The target was a Zn-ribbon domain-containing OB-fold protein from Euryarchaeota.

Target sequence: MITYNEFMKNLESGDFLVLKCKKCGTLNLPPKALCQECFDSELECIKIKNKGKILSYTTIHVPSTKFKDRAPYTSAIVELEGGIKITGIVLTDPEVGKKVRIETENGAIVFR

Starting antibody Fv, numbered sequentially along each chain: VH: QVQLQESGPGLVAPSQSLSITCTVSGFSLTHHGVNWVRQPPGKGLEWLGMIATDGSSGYNSALKSRLSISKDNSKSQVFLKMNSLHTDDTARYYCARDLIGYFYYWGQGTTLTVSS VL: DIVLTQSPASLSASVGETVTITCRASGNINKRLAWYQQKQGKSPQLLVYYLSYLNDGVPSRFSGSGSGTQYSLKINSLQPEDFGSYYCQHSYGLTSTFGGGTKLEIK

Computed backbone of the complex, before any changes:
């Protein structure tokens, strides 16, 4: 029952709120009406840590026009508690396996 | 810092009822569920039940008819009630914070002795 | 209802040895397994979750593995602080269960 806007607003406040399936226990990123694993509709809101581990990253030296003023920048996939993966911009020196905090900056997900 | 602390009566007669309170701090019961686990002296861990963030609950099927778990979010308290006690219910009772079915933080437990 | 059977029930080993504890499930648990350590007189502590992920602060000499109904915890190069009891645990939805435990003693 969390919209994407509510998810980002909660994360900005330091609360990483996700949806746990009450039938199978799988975590789902908002917004979701049904569990991605078992398709059951009984989901509960839980809080997870604002921390994760970099699984992979790519440094962009020649970005699209949208990100021209931010080059070079590094995009990463970060694994969170419960196996959820999220994408964002790395604001620290990147390394696979490095532990980072998940934050928001200018409406985007960042990793410090 | 996350803390859970159990408190209970210590000694109860057979056929009576048990009530144990888990008081939590450092987190909200609207963000994390809580599990109850017991351990008889010299024996293994037995899961009793849990209460989810939205107040829904699950129970060990063998004990379900005697168990009730409830909470008061504003007081940061979770309550375990067990009816019709017998000496086999003698154990250390723990509460533990849930995350996706894994118990990252535990209280230190409280001992219940069921004896005449 | 899933039943977890641990073996062995007890095990003696020396510091520096490598040991393996097994946990067999009565049905497929799809890697939804955790391992806990409990030292005498203390609360259990989570070591491994979702099969193979180490909890924060857990040394890399611990590893979990398995699939289907057969799972194990391996402890490489035992240290003095590793002696105690070990429990596997499975959860599904709002329910959970523990294995019977394995007591690891110093030889």
């Amino acid at each position: 029952m969390i919209t994407y806007n509510e998810f980002m607003k909660n994360l900005e406040s330091g609360d990483f709120l996700v949806l746990k399936c009450k039938k199978c226990g799988t975590l789902n990123l908002p917004p979701k009406a049904l569990c991605q694993e078992c398709f059951d509709s009984e989901l509960e809101c839980i809080k997870i840590k604002n921390k994760g581990k970099i699984l992979s990253y790519t440094t962009i030296h020649v970005p699209s026009t949208k990100f021209k003023d931010r080059a070079p920048y590094t995009s990463a996939i970060v694994e969170l508690e419960g196996g959820i993966k999220i994408t964002g911009i790395v604001l620290t020196d990147p390394e696979v396996g490095k532990k980072v905090r998940i934050e928001t900056e200018n409406g985007a997900i960042v990793f410090r | 810092q996350v803390q859970l602390q159990e408190s209970g009566p210590g000694l109860v007669a057979p056929s009576q009822s048990l009530s144990i309170t888990c008081t939590v701090s450092g987190f909200s019961l609207t963000h994390h569920g809580v599990n109850w686990v017991r351990q008889p002296p010299g024996k293994g861990l037995e899961w009793l039940g849990m209460i989810a963030t939205d107040g829904s609950s699950g129970y060990n099927s063998a004990l379900k008819s005697r168990l009730s778990i409830s909470k008061d979010n504003s007081k940061s308290q979770v309550f375990l009630k067990m009816n019709s006690l017998h000496t086999d219910d003698t154990a250390r009772y723990y509460c533990a914070r849930d995350l996706i079915g894994y118990f990252y933080y535990w209280g230190q437990g409280t001992t219940l002795t069921v004896s005449s | 209802d899933i039943v977890l059977t641990q073996s062995p029930a007890s095990l003696s080993a020396s510091v520096g040895e490598t040991v393996t504890i097994t946990c067999r499930a009565s049905g497929n648990i799809n890697k939804r397994l955790a391992w806990y350590q409990q030292k005498q007189g203390k609360s259990p502590q989570l070591l491994v979750y979702y099969l193979s992920y180490l909890n924060d602060g857990v040394p890399s000499r611990f590893s979990g593995s398995g699939s289907g109904t057969q799972y194990s915890l391996k402890i490489n190069s035992l240290q003095p602080e590793d002696f105690g009891s070990y429990y596997c645990q499975h959860s599904y939805g709002l329910t959970s269960t523990f294995g019977g435990g394995t007591k690891l003693e110093i030889k």

All structures were computer models, and every effect on binding was predicted from their interfaces rather than measured.

The first mutant combined heavy-chain H31→F + light-chain Y53→L. H31 lay against target K47 and shared a backbone hydrogen bond with it, while Y53 hydrogen-bonded to target E79. With these swapped in, the antibody ended up a weaker predicted binder. F31 kept the K47 contacts and reached target L17, but L53 only grazed target K53. Losing the hydroxyl that bonded to E79 probably outweighed any gain.

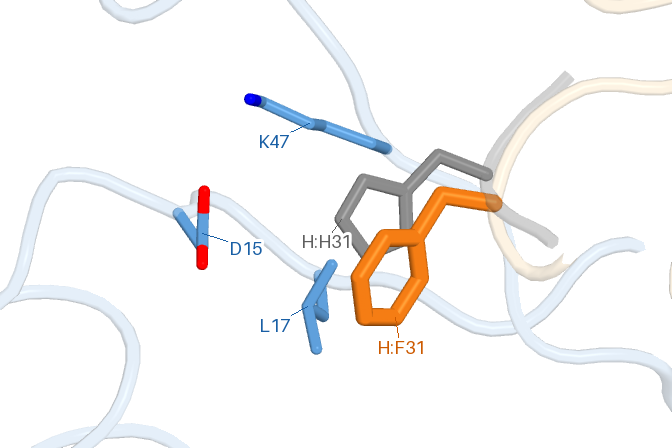
Heavy-chain H31→F, with the old side chain in gray, the new one in orange and target D15, L17 and K47 in blue. Dashes in these pictures mark polar contacts in a single prediction; the text counts only contacts that most of the models share.

In heavy-chain D98→A + Y105→W, both in CDR-H3, the aspartate had formed a salt bridge with target K20 and the tyrosine had made no stable contact. The computed verdict on binding was strongly unfavorable. The complex could not be modelled reliably. Removal of the charge facing K20 was a plausible cause, although the tryptophan may have contributed.

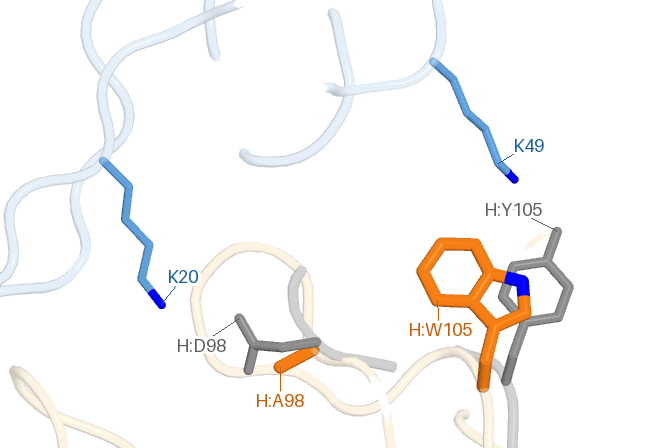
Heavy-chain D98→A + Y105→W, with target K20 and K49.

Heavy-chain L99→A + light-chain D56→Y replaced a leucine resting on target I48 and E81 and an aspartate paired with target K49. For predicted binding, this was very harmful. No dependable pose emerged, so the cost of losing the ion pair could not be separated from that of trimming the leucine.

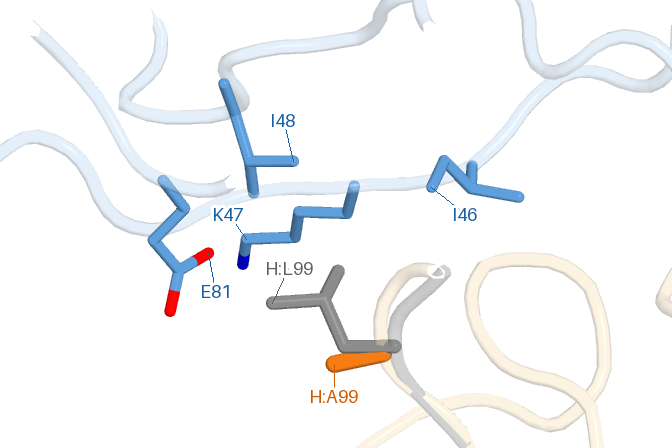
Heavy-chain L99→A laid onto the earlier design's pose, with target I46, K47, I48 and E81.

Heavy-chain T53→H + light-chain Y92→L came next. T53, in CDR-H2, hydrogen-bonded to target E44 and the backbone of C45, while Y92 leaned on target K23 and C24. The exchange left a much weaker predicted binder, whose placement was uncertain. A histidine ring may have been unable to reproduce the close bonding of a small hydroxyl side chain against the target strand.

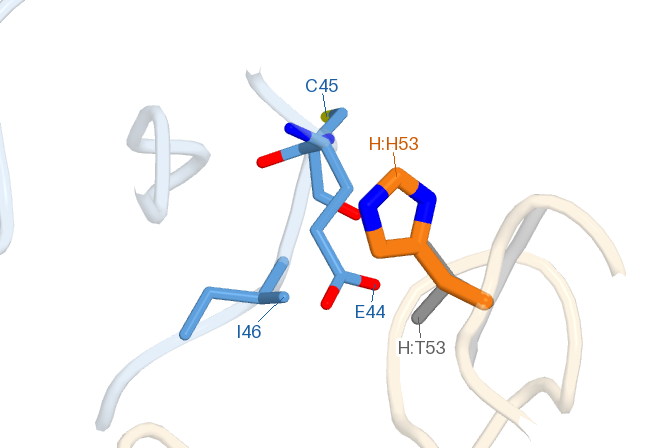
Heavy-chain T53→H laid onto the earlier design's pose, with target E44, C45 and I46.

Heavy-chain H31→F + Y104→E altered the histidine beside target K47 and a CDR-H3 tyrosine with no lasting target contact. Here the predicted verdict was favorable, and the mutant became the parent. F31 again added L17, and E104 formed a salt bridge with target K49. Heavy-chain L99 loosened from target E81, and light-chain Y53 no longer rested on target E79. The new ion pair and broader nonpolar contact probably compensated, though their shares were unresolved.

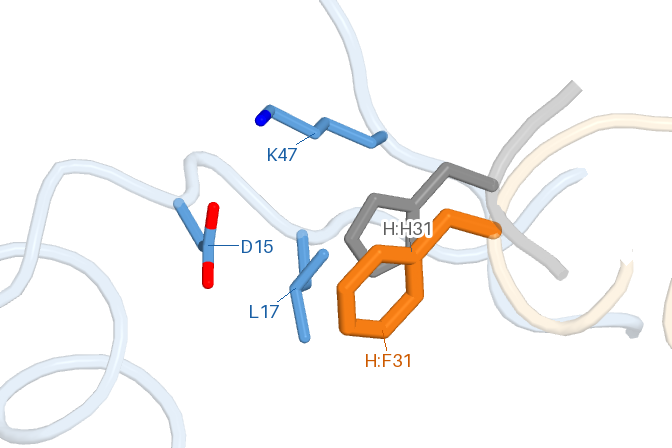
Heavy-chain H31→F, with target D15, L17 and K47.

In light-chain Y49→N + Y92→R, the framework residue Y49 had only brushed target E81, and Y92, in CDR-L3, had lain against target C24. The pair was beneficial for modelled binding, and both mutations were carried forward. The new residues made much the same contacts as the old, and light-chain D56 lost its salt bridge with target K49. The contacts thus did not explain the gain.

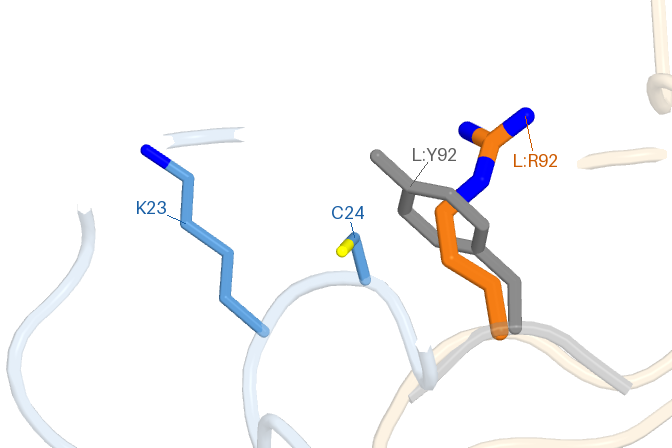
Light-chain Y92→R, with target K23 and C24.

Light-chain G93→S + L94→S changed the next positions in CDR-L3. G93 skimmed target residues K20 to G25, while L94 rested on target K22 and bonded to it backbone to backbone. Introducing the serines gave a far weaker predicted binder than the parent. S93 hydrogen-bonded to the target K23 backbone, but S94 lost steady contact, light-chain R92 left target C24, and heavy-chain F31 lost a contact it had acquired with target D15. The loop's close fit apparently depended on the glycine, the leucine or both.

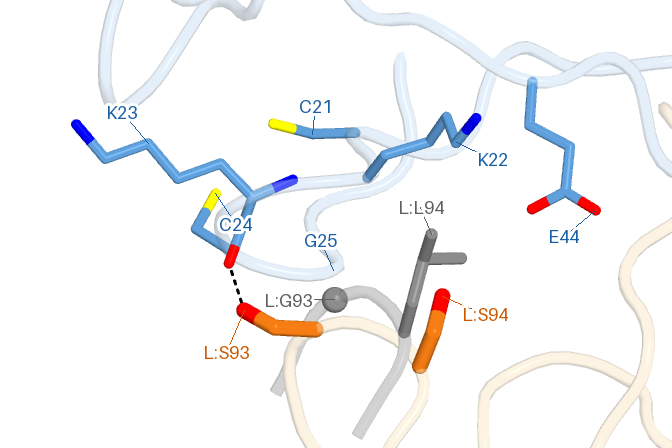
Light-chain G93→S + L94→S, with target C21 to G25 and E44.

Heavy-chain E104→Y + light-chain G93→Q reverted the partner of target K49 and enlarged the same closely fitted glycine. The verdict from the models was decidedly unfavorable. Y104 made no steady contact, and Q93 settled against target K23. Some contacts appeared elsewhere, including a hydrogen bond from heavy-chain Y105 to K49, but light-chain R92 again left target C24 and heavy-chain T53 lost its bond to target C45. Crowding at position 93 may have compounded the missing salt bridge.

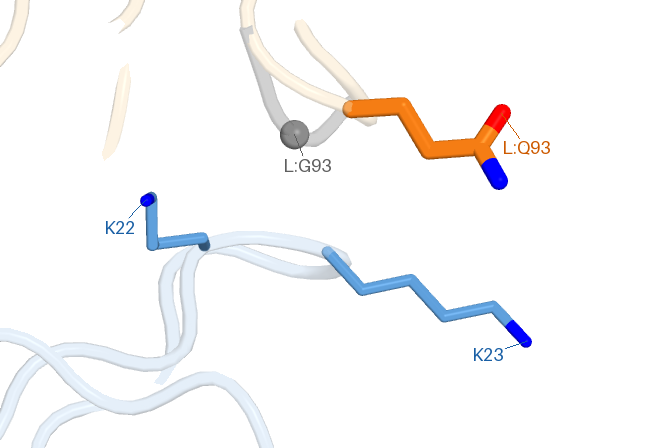
Light-chain G93→Q, with target K22 and K23 and the old binder laid onto the new pose.

Heavy-chain L99→Y + light-chain L51→H replaced two peripheral leucines, the first now skirting target K47 to K49 and E81, the second target E81 to G83. For predicted binding, the change was essentially inconsequential, and the parent was retained. Y99 lay against target I48, K49 and E81 and hydrogen-bonded to the latter two, whereas H51 made no stable contact. The added contacts may have been offset by the cost of burying polar groups.

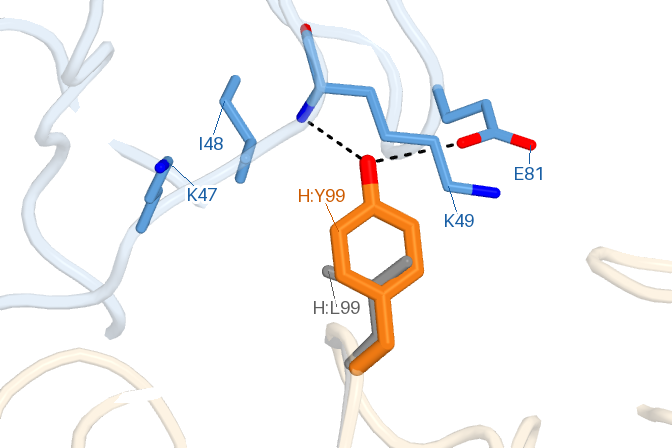
Heavy-chain L99→Y, with target K47, I48, K49 and E81.

In heavy-chain F31→R + I100→V, the phenylalanine had covered target D15, L17 and K47, and the isoleucine target L27 and E81. With both substitutions, the antibody was expected to bind about as well as the parent, which stayed in place. R31 kept L17 and K47, paired with D15 and hydrogen-bonded to target N10, while V100 retained only L27. Light-chain D56 also gained a salt bridge with target K51. Polar gains may have balanced the reduced packing.

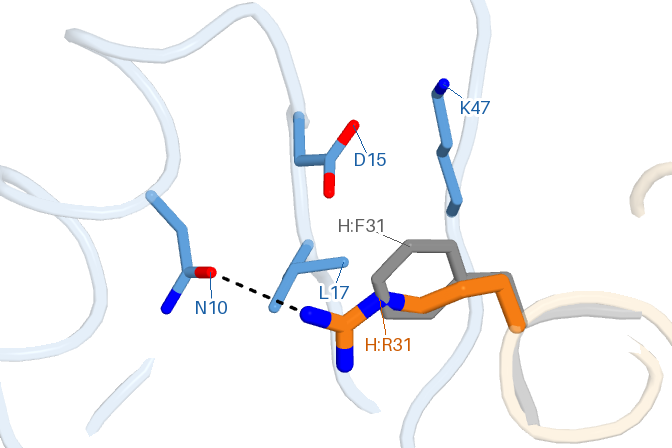
Heavy-chain F31→R, with target N10, D15, L17 and K47.

Heavy-chain A52→Y + light-chain L94→H enlarged an alanine at the edge of target E44 and replaced the leucine holding target K22. The computed verdict was heavily unfavorable. The pose shifted, with Y52 pressing on K22 and E44 and H94 scarcely reaching K22. Contacts with target D15, C24 and C45 were lost as well. The tyrosine may have wedged the partners apart just as the leucine's grip was removed.

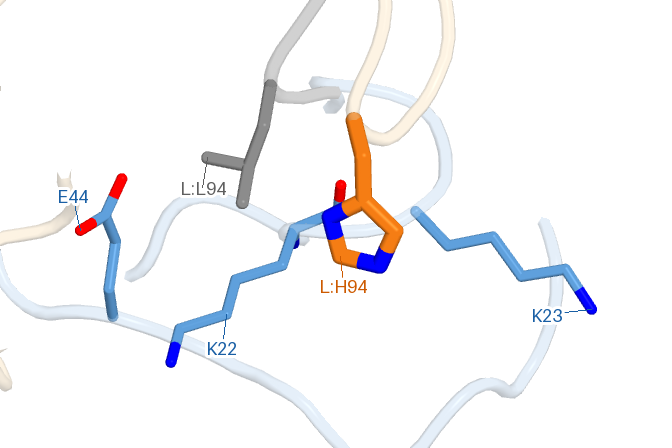
Light-chain L94→H, with target K22, K23 and E44.

Heavy-chain H32→D + light-chain N49→H changed a CDR-H1 histidine lying against target K47 and the asparagine near target E81. This was harmful to predicted binding. D32 only grazed K47 and formed no salt bridge, H49 remained marginal, and heavy-chain F31 lost target D15. The ring at position 32 had probably supplied packing that a short acid could not.

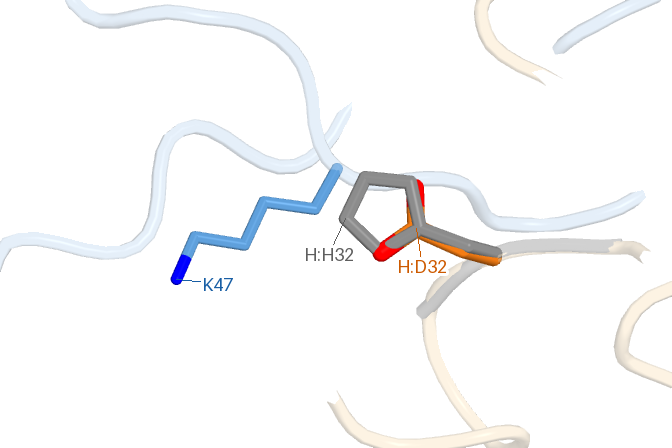
Heavy-chain H32→D, with target K47.

In heavy-chain L99→D + light-chain Y53→L, the leucine had been in only glancing contact, and the tyrosine now rested on target K53. Swapping these in produced a stronger predicted binder, which became the parent. Neither new residue touched the target steadily, but light-chain D56 gained a salt bridge with target K51. An acid near the target's lysines may have helped at longer range. Y53→L was perhaps less costly than in the first mutant because the bond to target E79 was already gone.

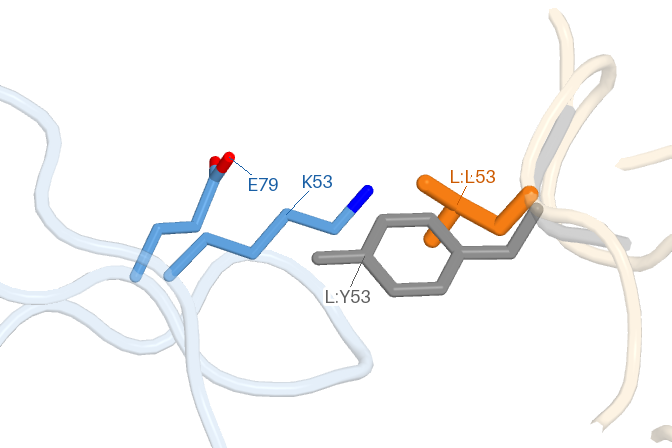
Light-chain Y53→L, with target K53 and E79.

Heavy-chain I100→Y + light-chain D56→W placed aromatic rings where the isoleucine met target L27 and E81 and the aspartate paired with target K51. The modelled verdict was unfavorable. Y100 kept those contacts, added target G82 and hydrogen-bonded to E81, but W56 had no steady partner. The lost salt bridge was the likelier cause, consistent with the earlier mutant carrying D56→Y.

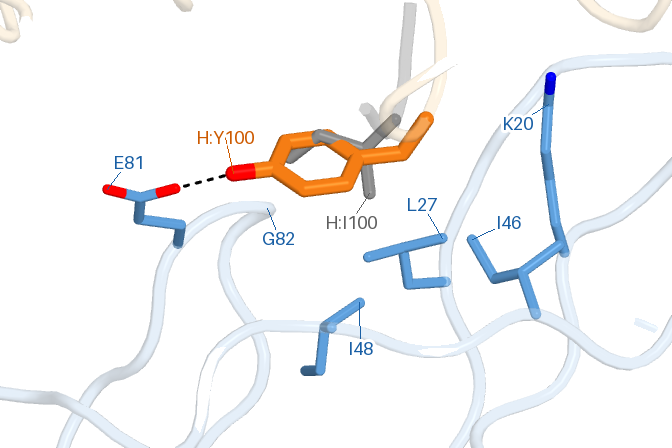
Heavy-chain I100→Y, with target K20, L27, I46, I48, E81 and G82.

Heavy-chain T30→I + D98→R altered a threonine just touching target C45 and reversed the charge paired with target K20. For binding, the pair was predicted to be harmful. I30 remained marginal, while R98 found a salt bridge with target E44 but sat close to the positive K20. The K20 backbone-level contacts also changed, as a hydrogen bond from light-chain G93 gave way to one from heavy-chain I100. Repulsion in place of attraction probably outweighed the new pairing.

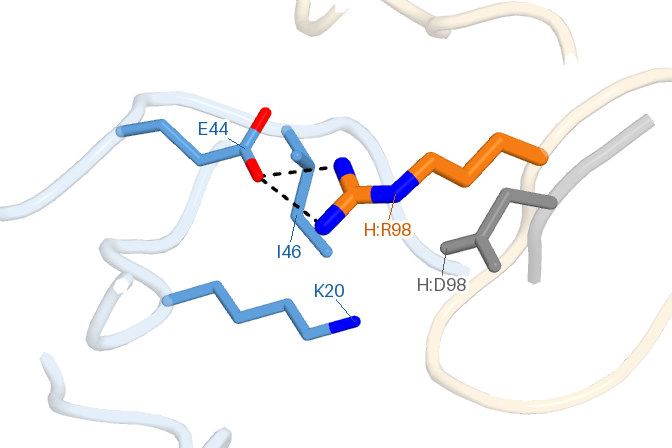
Heavy-chain D98→R, with target K20, E44 and I46.

Heavy-chain T53→N + D54→Q replaced the threonine bonded to target E44 and C45 and an aspartate that paired with target K22 despite lying near the negative E44. Once these were introduced, the antibody was a far weaker predicted binder, and no trustworthy pose was obtained. Any relief of repulsion apparently did not repay disturbing the threonine's bonds and removing the salt bridge.

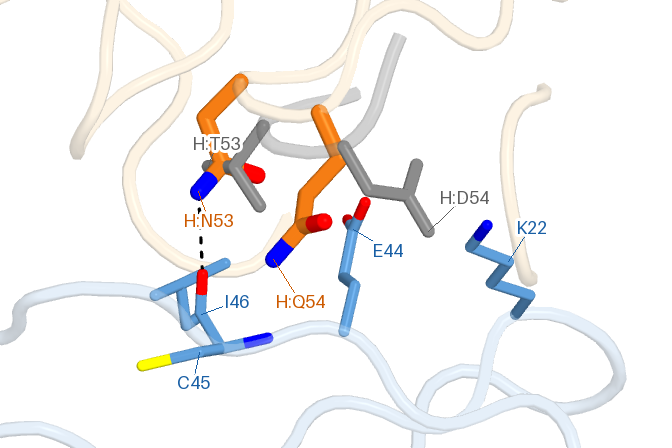
Heavy-chain T53→N + D54→Q, with target K22, E44, C45 and I46.

The best design overall carried heavy-chain H31→F + L99→D + Y104→E and light-chain Y49→N + Y53→L + Y92→R. It was predicted to bind far better than the starting antibody, and its interface was modelled with confidence.

Final sequence: VH: QVQLQESGPGLVAPSQSLSITCTVSGFSLTFHGVNWVRQPPGKGLEWLGMIATDGSSGYNSALKSRLSISKDNSKSQVFLKMNSLHTDDTARYYCARDDIGYFEYWGQGTTLTVSS VL: DIVLTQSPASLSASVGETVTITCRASGNINKRLAWYQQKQGKSPQLLVNYLSLLNDGVPSRFSGSGSGTQYSLKINSLQPEDFGSYYCQHSRGLTSTFGGGTKLEIK

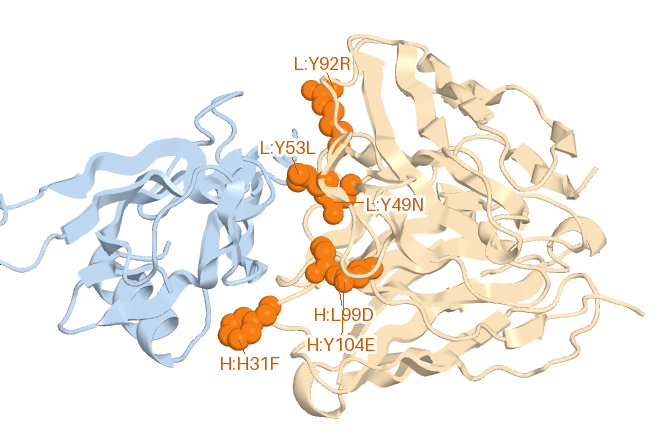
The final complex, with the target in pale blue, the binder in pale orange and side chains that differ from the start as orange spheres.

Because mutations were tested in pairs, preferences at single positions remained inferences. The predictions favored acidic side chains facing the target's lysines: heavy-chain D54, D98 and E104 opposite K22, K20 and K49, and light-chain D56 opposite K51. They also favored the small hydroxyl side chain of heavy-chain T53 against target E44 and C45, and light-chain G93 and L94 fitted closely to target K20 and K22. Heavy-chain S56 and Y102 and light-chain R32 supplied further hydrogen bonds.

For packing, the models favored phenylalanine at heavy-chain 31 over target L17 and K47, with arginine a possible alternative, a ring at heavy-chain 32, and an aliphatic residue at heavy-chain 100 against target L27. They disfavored neutralizing or reversing the paired acids, enlarging heavy-chain A52, heavy-chain T53 or light-chain G93, and making light-chain L94 polar. Additional contacts did not improve predicted binding when they came at the expense of these features.